The target is a GNAT-family acetyltransferase from Actinomycetes: MIVNLRRAAPSDADAVTQVLLRSREESALAVVHTPVEVRRWVGEDLIPGRCTWIALVDERIVGVAAVEDDWLVQHYVVPEAQEHGVGRALLDVAKEHSAGALQIHLYQRNVRAQRFYAAAGFVVTAAGNGEANPDGEPDLVMSWRQE

The starting antibody Fv, numbered sequentially along each chain, is: VH: EVQLQQSGPELVQPGASVKISCKTSGYSFTDRVIHWVKQSHGKSLEWIGGIRALFGVTSYKQSFKDKATLTVDKSSSTAYMELNSLTSEDSAVYYCATGDFHYWGQGTLVTVSA VL: DILLTQSPAILSVSPGERVSFSCRASQSVKNNIHWFQQRINGSPRLLIEYVSELASGIPSRFSGSGSGTDFTLTINSVESEDIADYYCQQRYTTPKTFGSGTKLEIK

This is the structural model for those sequences.
């Protein structure tokens, strides 16, 4: 499977929105917002207001990653493209566009994602009971630092 | 559209403290880093620090570590910067910014005078 | 801290002229240089990020180039609304730093 990576453009907004909606269990934004609200946010904020990368397989957009400062604020891959290295390819681009450190917020129930980031050199640096996030779910922060 | 609304101008005496607010509107306040920037008397911009709203994780320029305290109130989507022990050198316009500096508040003028 | 030196301090040009702003970093910042415009009484406005990537809504007459330590912002044909101060910024290392600024005046 050949994964192509590029910066997201305004014309990608519909496809990026579908990636987020189809990754609903892992996307706090998509869980608490309507599809229309997500599409508006993608077109007005995520793409123009962040360092946002997309992954393409066979010219189809299957994944998205967005970085703000040292935070990986979005990192999602559609179910059918998972476990084919797409998530790692996006993470590597995020690391390259960081200042040698990245952080990500995860739900504690998302054990698969925690294993993925641990294998990529992230460690848990904070945890919470969910009072601070819109879903009320227990959460944590995992952090990576280039050595 | 993401917007940042800052609290109004402050006229304060030396030695006092001031707390500036930055209220954000948008879908993902907890997904944001809020940066604070100082601009003295029509001069260049100086980064003070930033705060990740989710867990209140902060980063400061060393010279501001003892001057500024960054906090957030997630329930009101508001970030705060408190400046302590004010001197005339602290007189400036203070901005908040987010989205990797794509969005800026209107600025808050702080004037320190005897 | 990474020092960003902007030159010249003031550029004075006629409408329609091409103008270039220089930003030099005290050490390599790779491609992590960004450009801002600030009109009088206004907040900073992001023009270009990562050397050459135009921010949303910025006119195509703005462009950026450079690498490593030497970076340039260019306005291909200056318009009257471009009267402003221009700043470069690096976000490669903490603390984030801004350049000293270049004031653009229109004759």
């Amino acid at each position: 499977m050949i994964v192509n990576l590029r910066r997201a453009a305004p014309s990608d907004a519909d496809a990026v929105t579908q990636v987020l909606l189809r990754s609903r269990e892992e996307s706090a934004l998509a869980v608490v917002h309507t599809p229309v609200e997500v599409r508006r946010w993608v077109g007005e904020d995520l793409i123009p207001g962040r360092c946002t990368w997309i992954a393409l397989v066979d010219e189809r957009i299957v994944g998205v990653a967005a970085v703000e400062d040292d935070w990986l604020v979005q990192h999602y891959v559609v179910p059918e493209a998972q476990e084919h290295g797409v998530g790692r390819a996006l993470l590597d681009v995020a690391k390259e566009h960081s200042a040698g450190a990245l952080q990500i917020h995860l739900y504690q129930r998302n054990v698969r994602a925690q294993r993925f980031y641990a294998a990529a050199g992230f460690v848990v640096t904070a945890a919470g009971n969910g009072e601070a996030n819109p879903d009320g779910e227990p959460d944590l922060v995992m952090s990576w630092r280039q050595e | 559209e993401v917007q940042l609304q800052q609290s109004g101008p402050e006229l304060v005496q030396p030695g006092a403290s001031v707390k500036i607010s930055c209220k954000t509107s948008g879908y993902s306040f907890t997904d944001r880093v809020i940066h604070w920037v100082k601009q003295s008397h029509g001069k260049s911009l100086e980064w003070i620090g930033g705060i990740r709203a989710l867990f209140g994780v902060t980063s400061y320029k060393q010279s501001f570590k003892d001057k500024a305290t960054l906090t957030v109130d997630k329930s009101s989507s508001t970030a705060y910067m408190e400046l302590n022990s004010l001197t005339s050198e602290d007189s400036a316009v203070y901005y908040c910014a987010t989205g990797d500096f794509h969005y800026w508040g209107q600025g808050t003028l702080v004037t320190v005078s005897a | 801290d990474i020092l960003l030196t902007q030159s010249p301090a003031i550029l004075s040009v006629s409408p329609g002229e091409r103008v270039s702003f220089s930003c030099r970093a005290s050490q390599s910042v790779k491609n992590n240089i960004h450009w801002f415009q600030q009109r009088i009484n206004g907040s900073p406005r992001l023009l270009i990020e990562y050397v050459s990537e135009l921010a949303s809504g910025i006119p195509s007459r703005f462009s950026g180039s450079g690498s490593g330590t030497d970076f340039t912002l260019t306005i291909n044909s200056v318009e009257s609304e471009d009267i402003a101060d221009y700043y470069c910024q690096q976000r490669y290392t903490t603390p984030k730093t801004f350049g000293s600024g270049t004031k653009l005046e229109i004759k």

All structures and binding effects described here are predicted by computation, and none is measured in a laboratory.

The first trial makes the change heavy G99D, and computed binding goes down. Heavy Gly99, in CDR-H3, forms a backbone hydrogen bond to target Glu68. The variant cannot be placed on the target with confidence, so its contacts are unknown, but a side chain may well crowd this close approach. The starting design remains the template, the best design so far and the base for the next change.

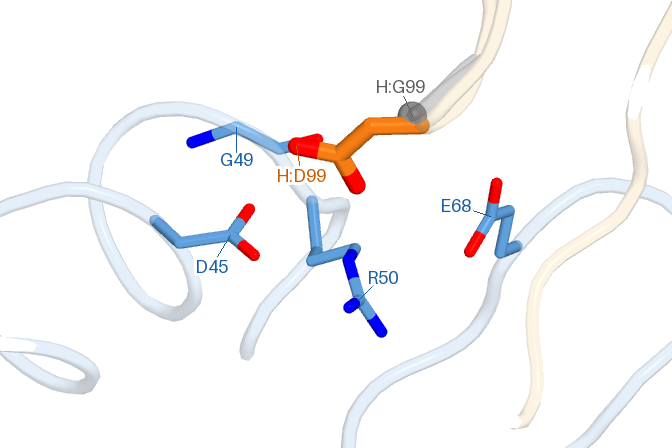
Heavy G99D is overlaid on the earlier pose, with the old residue in gray, the new one in orange, and target Asp45, Gly49, Arg50 and Glu68 in blue. Each close-up shows one of several predicted models, with close polar atoms joined by dashes; the description keeps to bonds found in a majority of the models.

Next door, heavy D100I is predicted to be helpful. The aspartate hydrogen-bonds to the backbone of target Asp69, but also holds its negative charge against target Glu68. Isoleucine gives up that bond and lies against target Gly49, Arg50 and Cys51. Relief of the charge repulsion probably outweighs the lost bond, and the change enters the template.

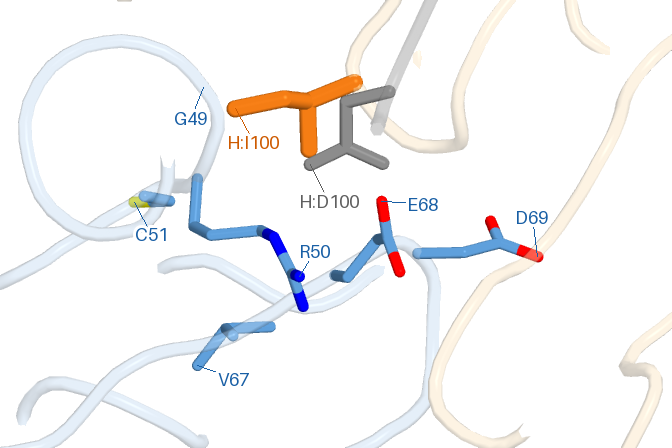
Heavy D100I is shown with target Gly49, Arg50, Cys51, Glu68 and Asp69.

With heavy T98K, computed binding goes down sharply. The CDR-H3 threonine only grazes target Glu68, and the lysine variant has no reliable pose. A positive charge near a glutamate looks attractive, but the long side chain may not fit at the base of the loop. Threonine stays.

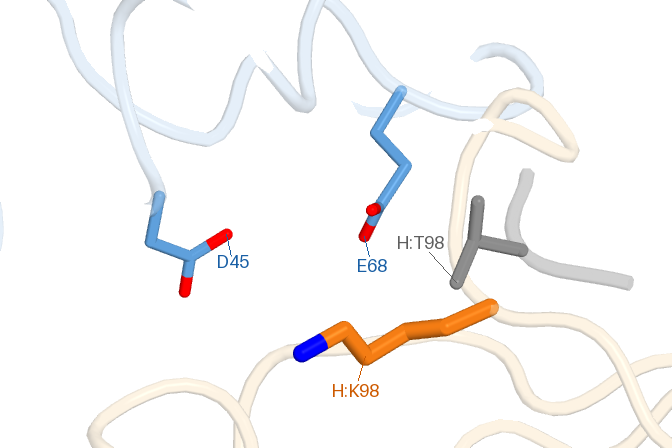
Heavy T98K is shown near target Asp45 and Glu68.

Heavy Y27S, in CDR-H1, is predicted to be very harmful. The tyrosine rests against target Trp41 and Glu44 and hydrogen-bonds to the latter. Serine bonds to target Asp45 instead, and heavy Thr98 gains a bond to target Glu68, while heavy Ile100 and light Ser56 lose their packing with target Gly49 and Pro48, respectively. The new polar contacts apparently cannot replace a broad aromatic surface against this helix, so the template keeps tyrosine.

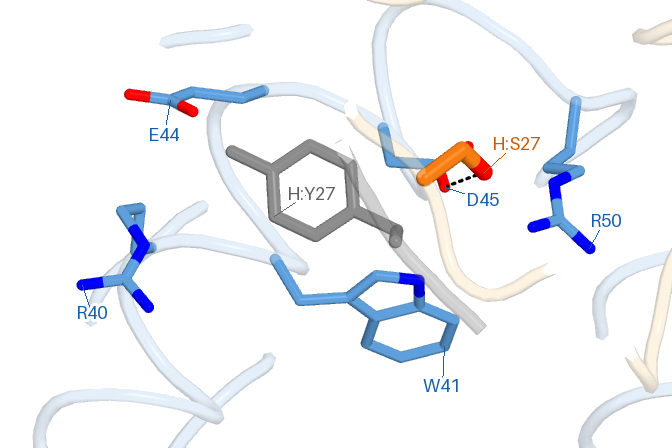
Heavy Y27S appears with target Arg40, Trp41, Glu44 and Asp45.

The fifth trial introduces heavy R52F in CDR-H2, and computed binding goes up. Both side chains lie against target Trp71, but a phenyl ring may suit the indole better and avoids the cost of partly burying a charge. Elsewhere, heavy Asp31 gains a backbone hydrogen bond to target Arg50, which may contribute. The change is carried forward with heavy D100I.

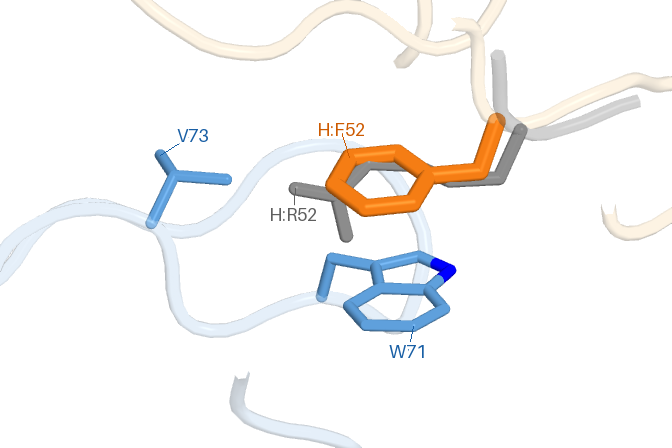
Heavy R52F is shown beside target Trp71 and Val73.

Light S56M leaves computed binding about where it is. The CDR-L2 serine just brushes target Pro48, whereas methionine reaches across target Pro10, Ile47 and Pro48. The cost of ordering a flexible side chain perhaps cancels the added nonpolar contact. The template keeps serine.

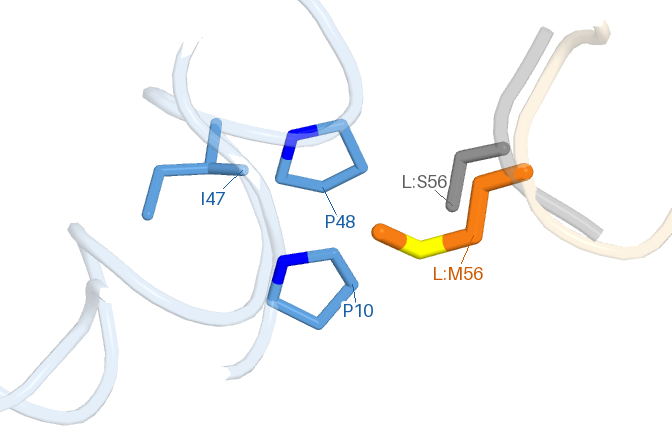
Light S56M appears with target Pro10, Ile47 and Pro48.

For light R91I, in CDR-L3, computed binding goes down steeply. Arginine and isoleucine each make only glancing contact with target Ala99, and the one contact lost lies elsewhere, between heavy Phe55 and target Ala132. That hardly explains so large an effect. The change is dropped.

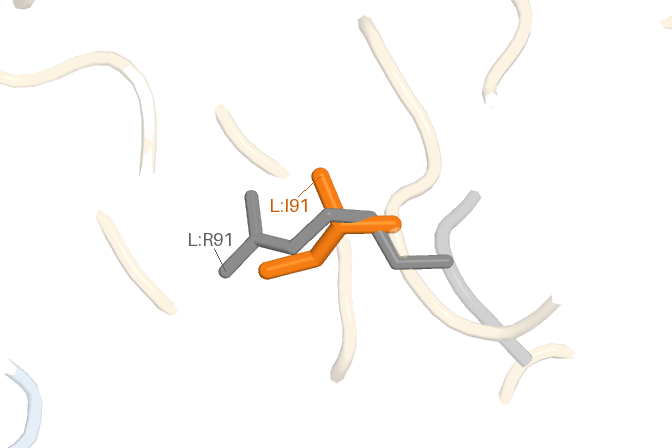
Light R91I is shown with no target residue near enough to draw.

Heavy F29P, in CDR-H1, is predicted to be harmful. Phenylalanine has no lasting contact with the target, while proline touches target Trp41. Heavy Tyr27, Val33 and Phe55 also pick up target His33, Trp71 and Ala126, respectively, although heavy Phe55 loses target Ala132. A phenylalanine at this position commonly anchors the loop in the antibody's core, so lost support or proline's backbone constraint may outweigh the new contacts. The template is unchanged.

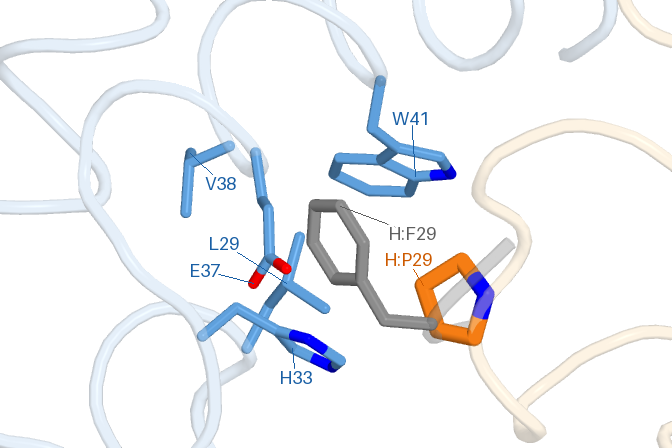
Heavy F29P is shown with target His33, Glu37, Val38 and Trp41.

The ninth trial, light R91F, is predicted to be strongly harmful. Like arginine, phenylalanine scarcely reaches target Ala99, and the contacts again offer no explanation. Since both a branched and an aromatic hydrophobic residue fare poorly, arginine's charge or hydrogen bonding may matter, possibly within the antibody itself. Arginine stays.

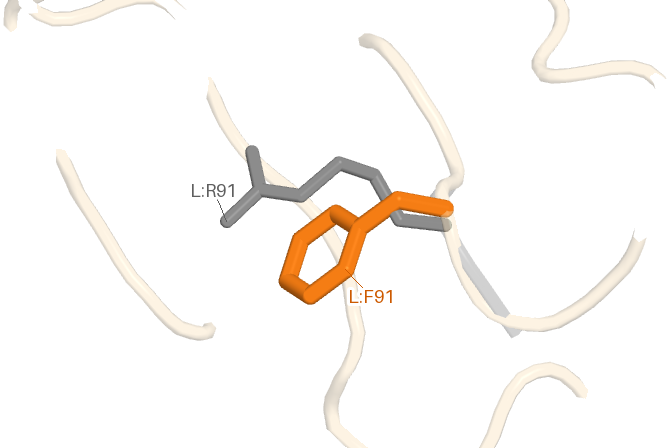
Light R91F appears without target residues, as none lies close by.

With heavy G99V, computed binding goes down a long way. Glycine makes its backbone hydrogen bond to target Glu68, whereas the valine variant yields no trustworthy pose. Valine is neutral, so charge repulsion cannot account for both this result and that of aspartate. More likely the position needs glycine's small size or backbone freedom, and the template retains it.

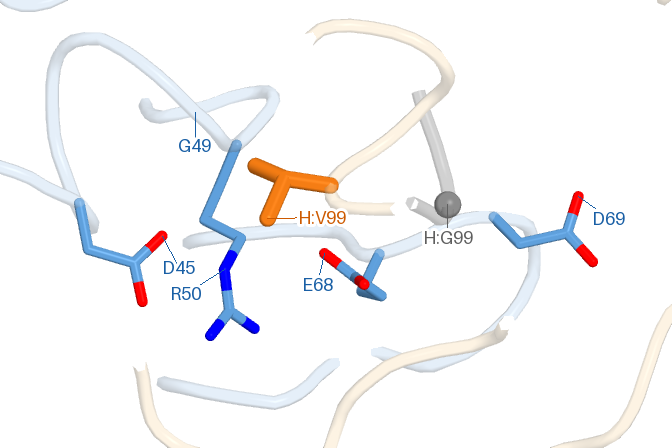
Heavy G99V is overlaid on the earlier pose near target Asp45, Arg50, Glu68 and Asp69.

Heavy T30L, in CDR-H1, makes computed binding go up. Threonine has no consistent partner on the target, but the longer, nonpolar leucine reaches the ring of target Pro134. Heavy Tyr27 also gains contact with target Arg40, and heavy Leu54 with target Ala132. The new hydrophobic contact plausibly helps seat the antibody against this target loop. The change joins heavy D100I+R52F in the template.

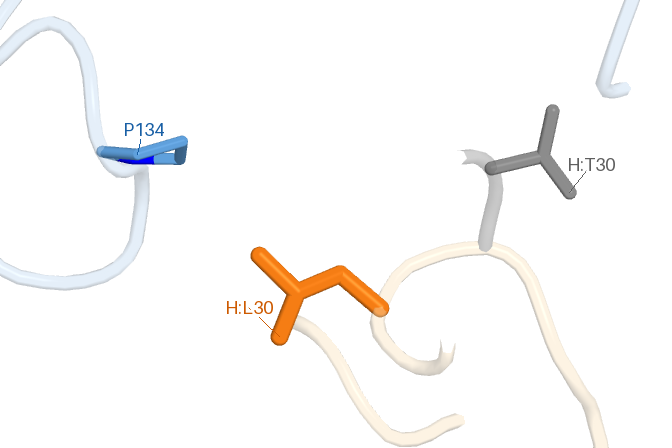
Heavy T30L is shown beside target Pro134, with the earlier binder overlaid on the new pose.

In CDR-H2, heavy L54S is predicted to be harmless, with no clear gain. Leucine lies against target His105, Ala132 and Asn133, while serine hydrogen-bonds to the backbone of that alanine. Heavy Val33 gains contact with target Trp71, and heavy Phe55 with target Leu140. These additions seem to balance the lost packing, and leucine remains in the template.

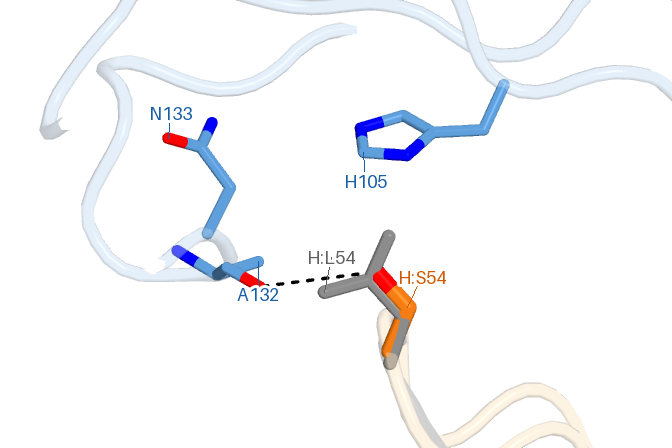
Heavy L54S appears with target His105, Ala132 and Asn133.

After heavy I100T, computed binding is essentially level. Isoleucine contacts target Gly49 and Arg50; threonine still touches the arginine and hydrogen-bonds to the glycine's backbone. Heavy Leu54 and His102 lose their packing with target Ala132 and Pro48, respectively. That a polar residue serves about equally well suggests the earlier gain here comes mainly from removing the negative charge. Isoleucine stays.

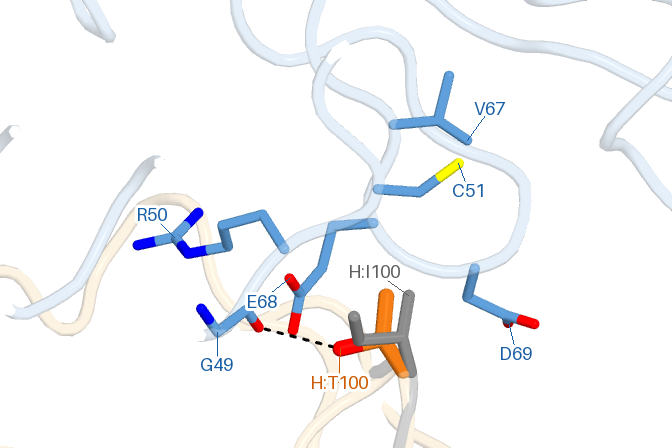
Heavy I100T is shown with target Gly49, Arg50, Cys51 and Glu68.

Heavy L54F is predicted to be harmful. Phenylalanine keeps leucine's contacts with target Ala132 and Asn133 but loses target His105. Heavy Phe55 gains target Trp71 as heavy Val57 loses it, heavy Leu30 leaves target Pro134, and heavy Lys74 loses its hydrogen bond to the backbone of target Ala132. With leucine and serine both tolerated, the ring is probably too bulky and displaces its neighbours. The change is not kept.

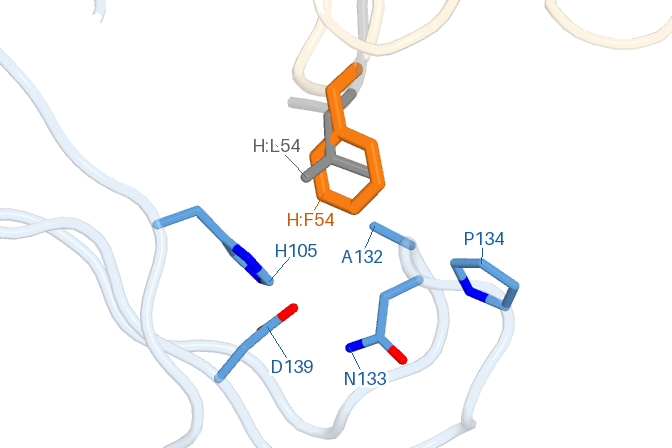
Heavy L54F appears with target His105, Ala132, Asn133 and Pro134.

The best design overall carries heavy T30L+R52F+D100I. Its interface is modelled with confidence, and its computed binding is far above that of the start.

Its sequence is: VH: EVQLQQSGPELVQPGASVKISCKTSGYSFLDRVIHWVKQSHGKSLEWIGGIFALFGVTSYKQSFKDKATLTVDKSSSTAYMELNSLTSEDSAVYYCATGIFHYWGQGTLVTVSA VL: DILLTQSPAILSVSPGERVSFSCRASQSVKNNIHWFQQRINGSPRLLIEYVSELASGIPSRFSGSGSGTDFTLTINSVESEDIADYYCQQRYTTPKTFGSGTKLEIK

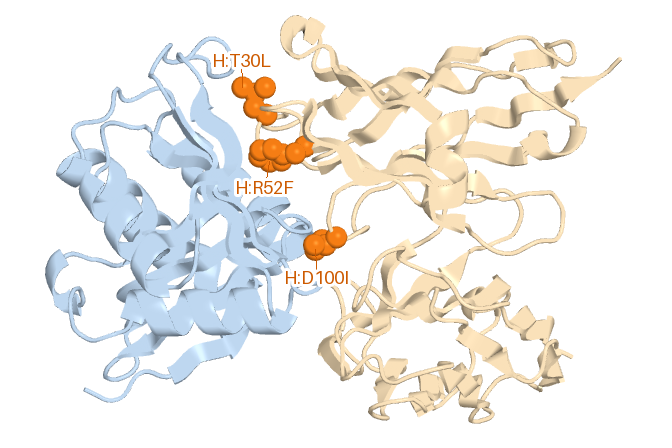
The whole final complex shows the target in pale blue, the binder in pale orange and the side chains of heavy T30L+R52F+D100I as orange spheres.

Against this target, the predictions favor aromatic residues at heavy positions 27 and 52, facing target Trp41 and Trp71, and a nonpolar residue such as leucine at heavy 30 to reach target Pro134. In CDR-H3 they favor Thr98, Gly99 against target Glu68, and an uncharged isoleucine or threonine at position 100. Heavy 54 accepts leucine or serine, while light 91 does best with arginine despite its slight contact.

The modelled interface also includes salt bridges from heavy Asp31 to target Arg50, heavy Arg32 to target Asp45 and Glu68, light Glu49 and Glu53 to target Arg7, and light Lys96 to target Asp69. Heavy Phe55 and light Tyr50 add aromatic packing. No trial changes these residues, so their importance is inferred from contacts alone.

The predictions argue against serine at heavy 27, proline at heavy 29, a bulky ring at heavy 54, lysine at heavy 98, a side chain at heavy 99, a negative charge at heavy 100 and hydrophobic replacements at light 91. Added contact alone does not reliably raise computed binding, and a residue that hardly meets the target is not necessarily free to change.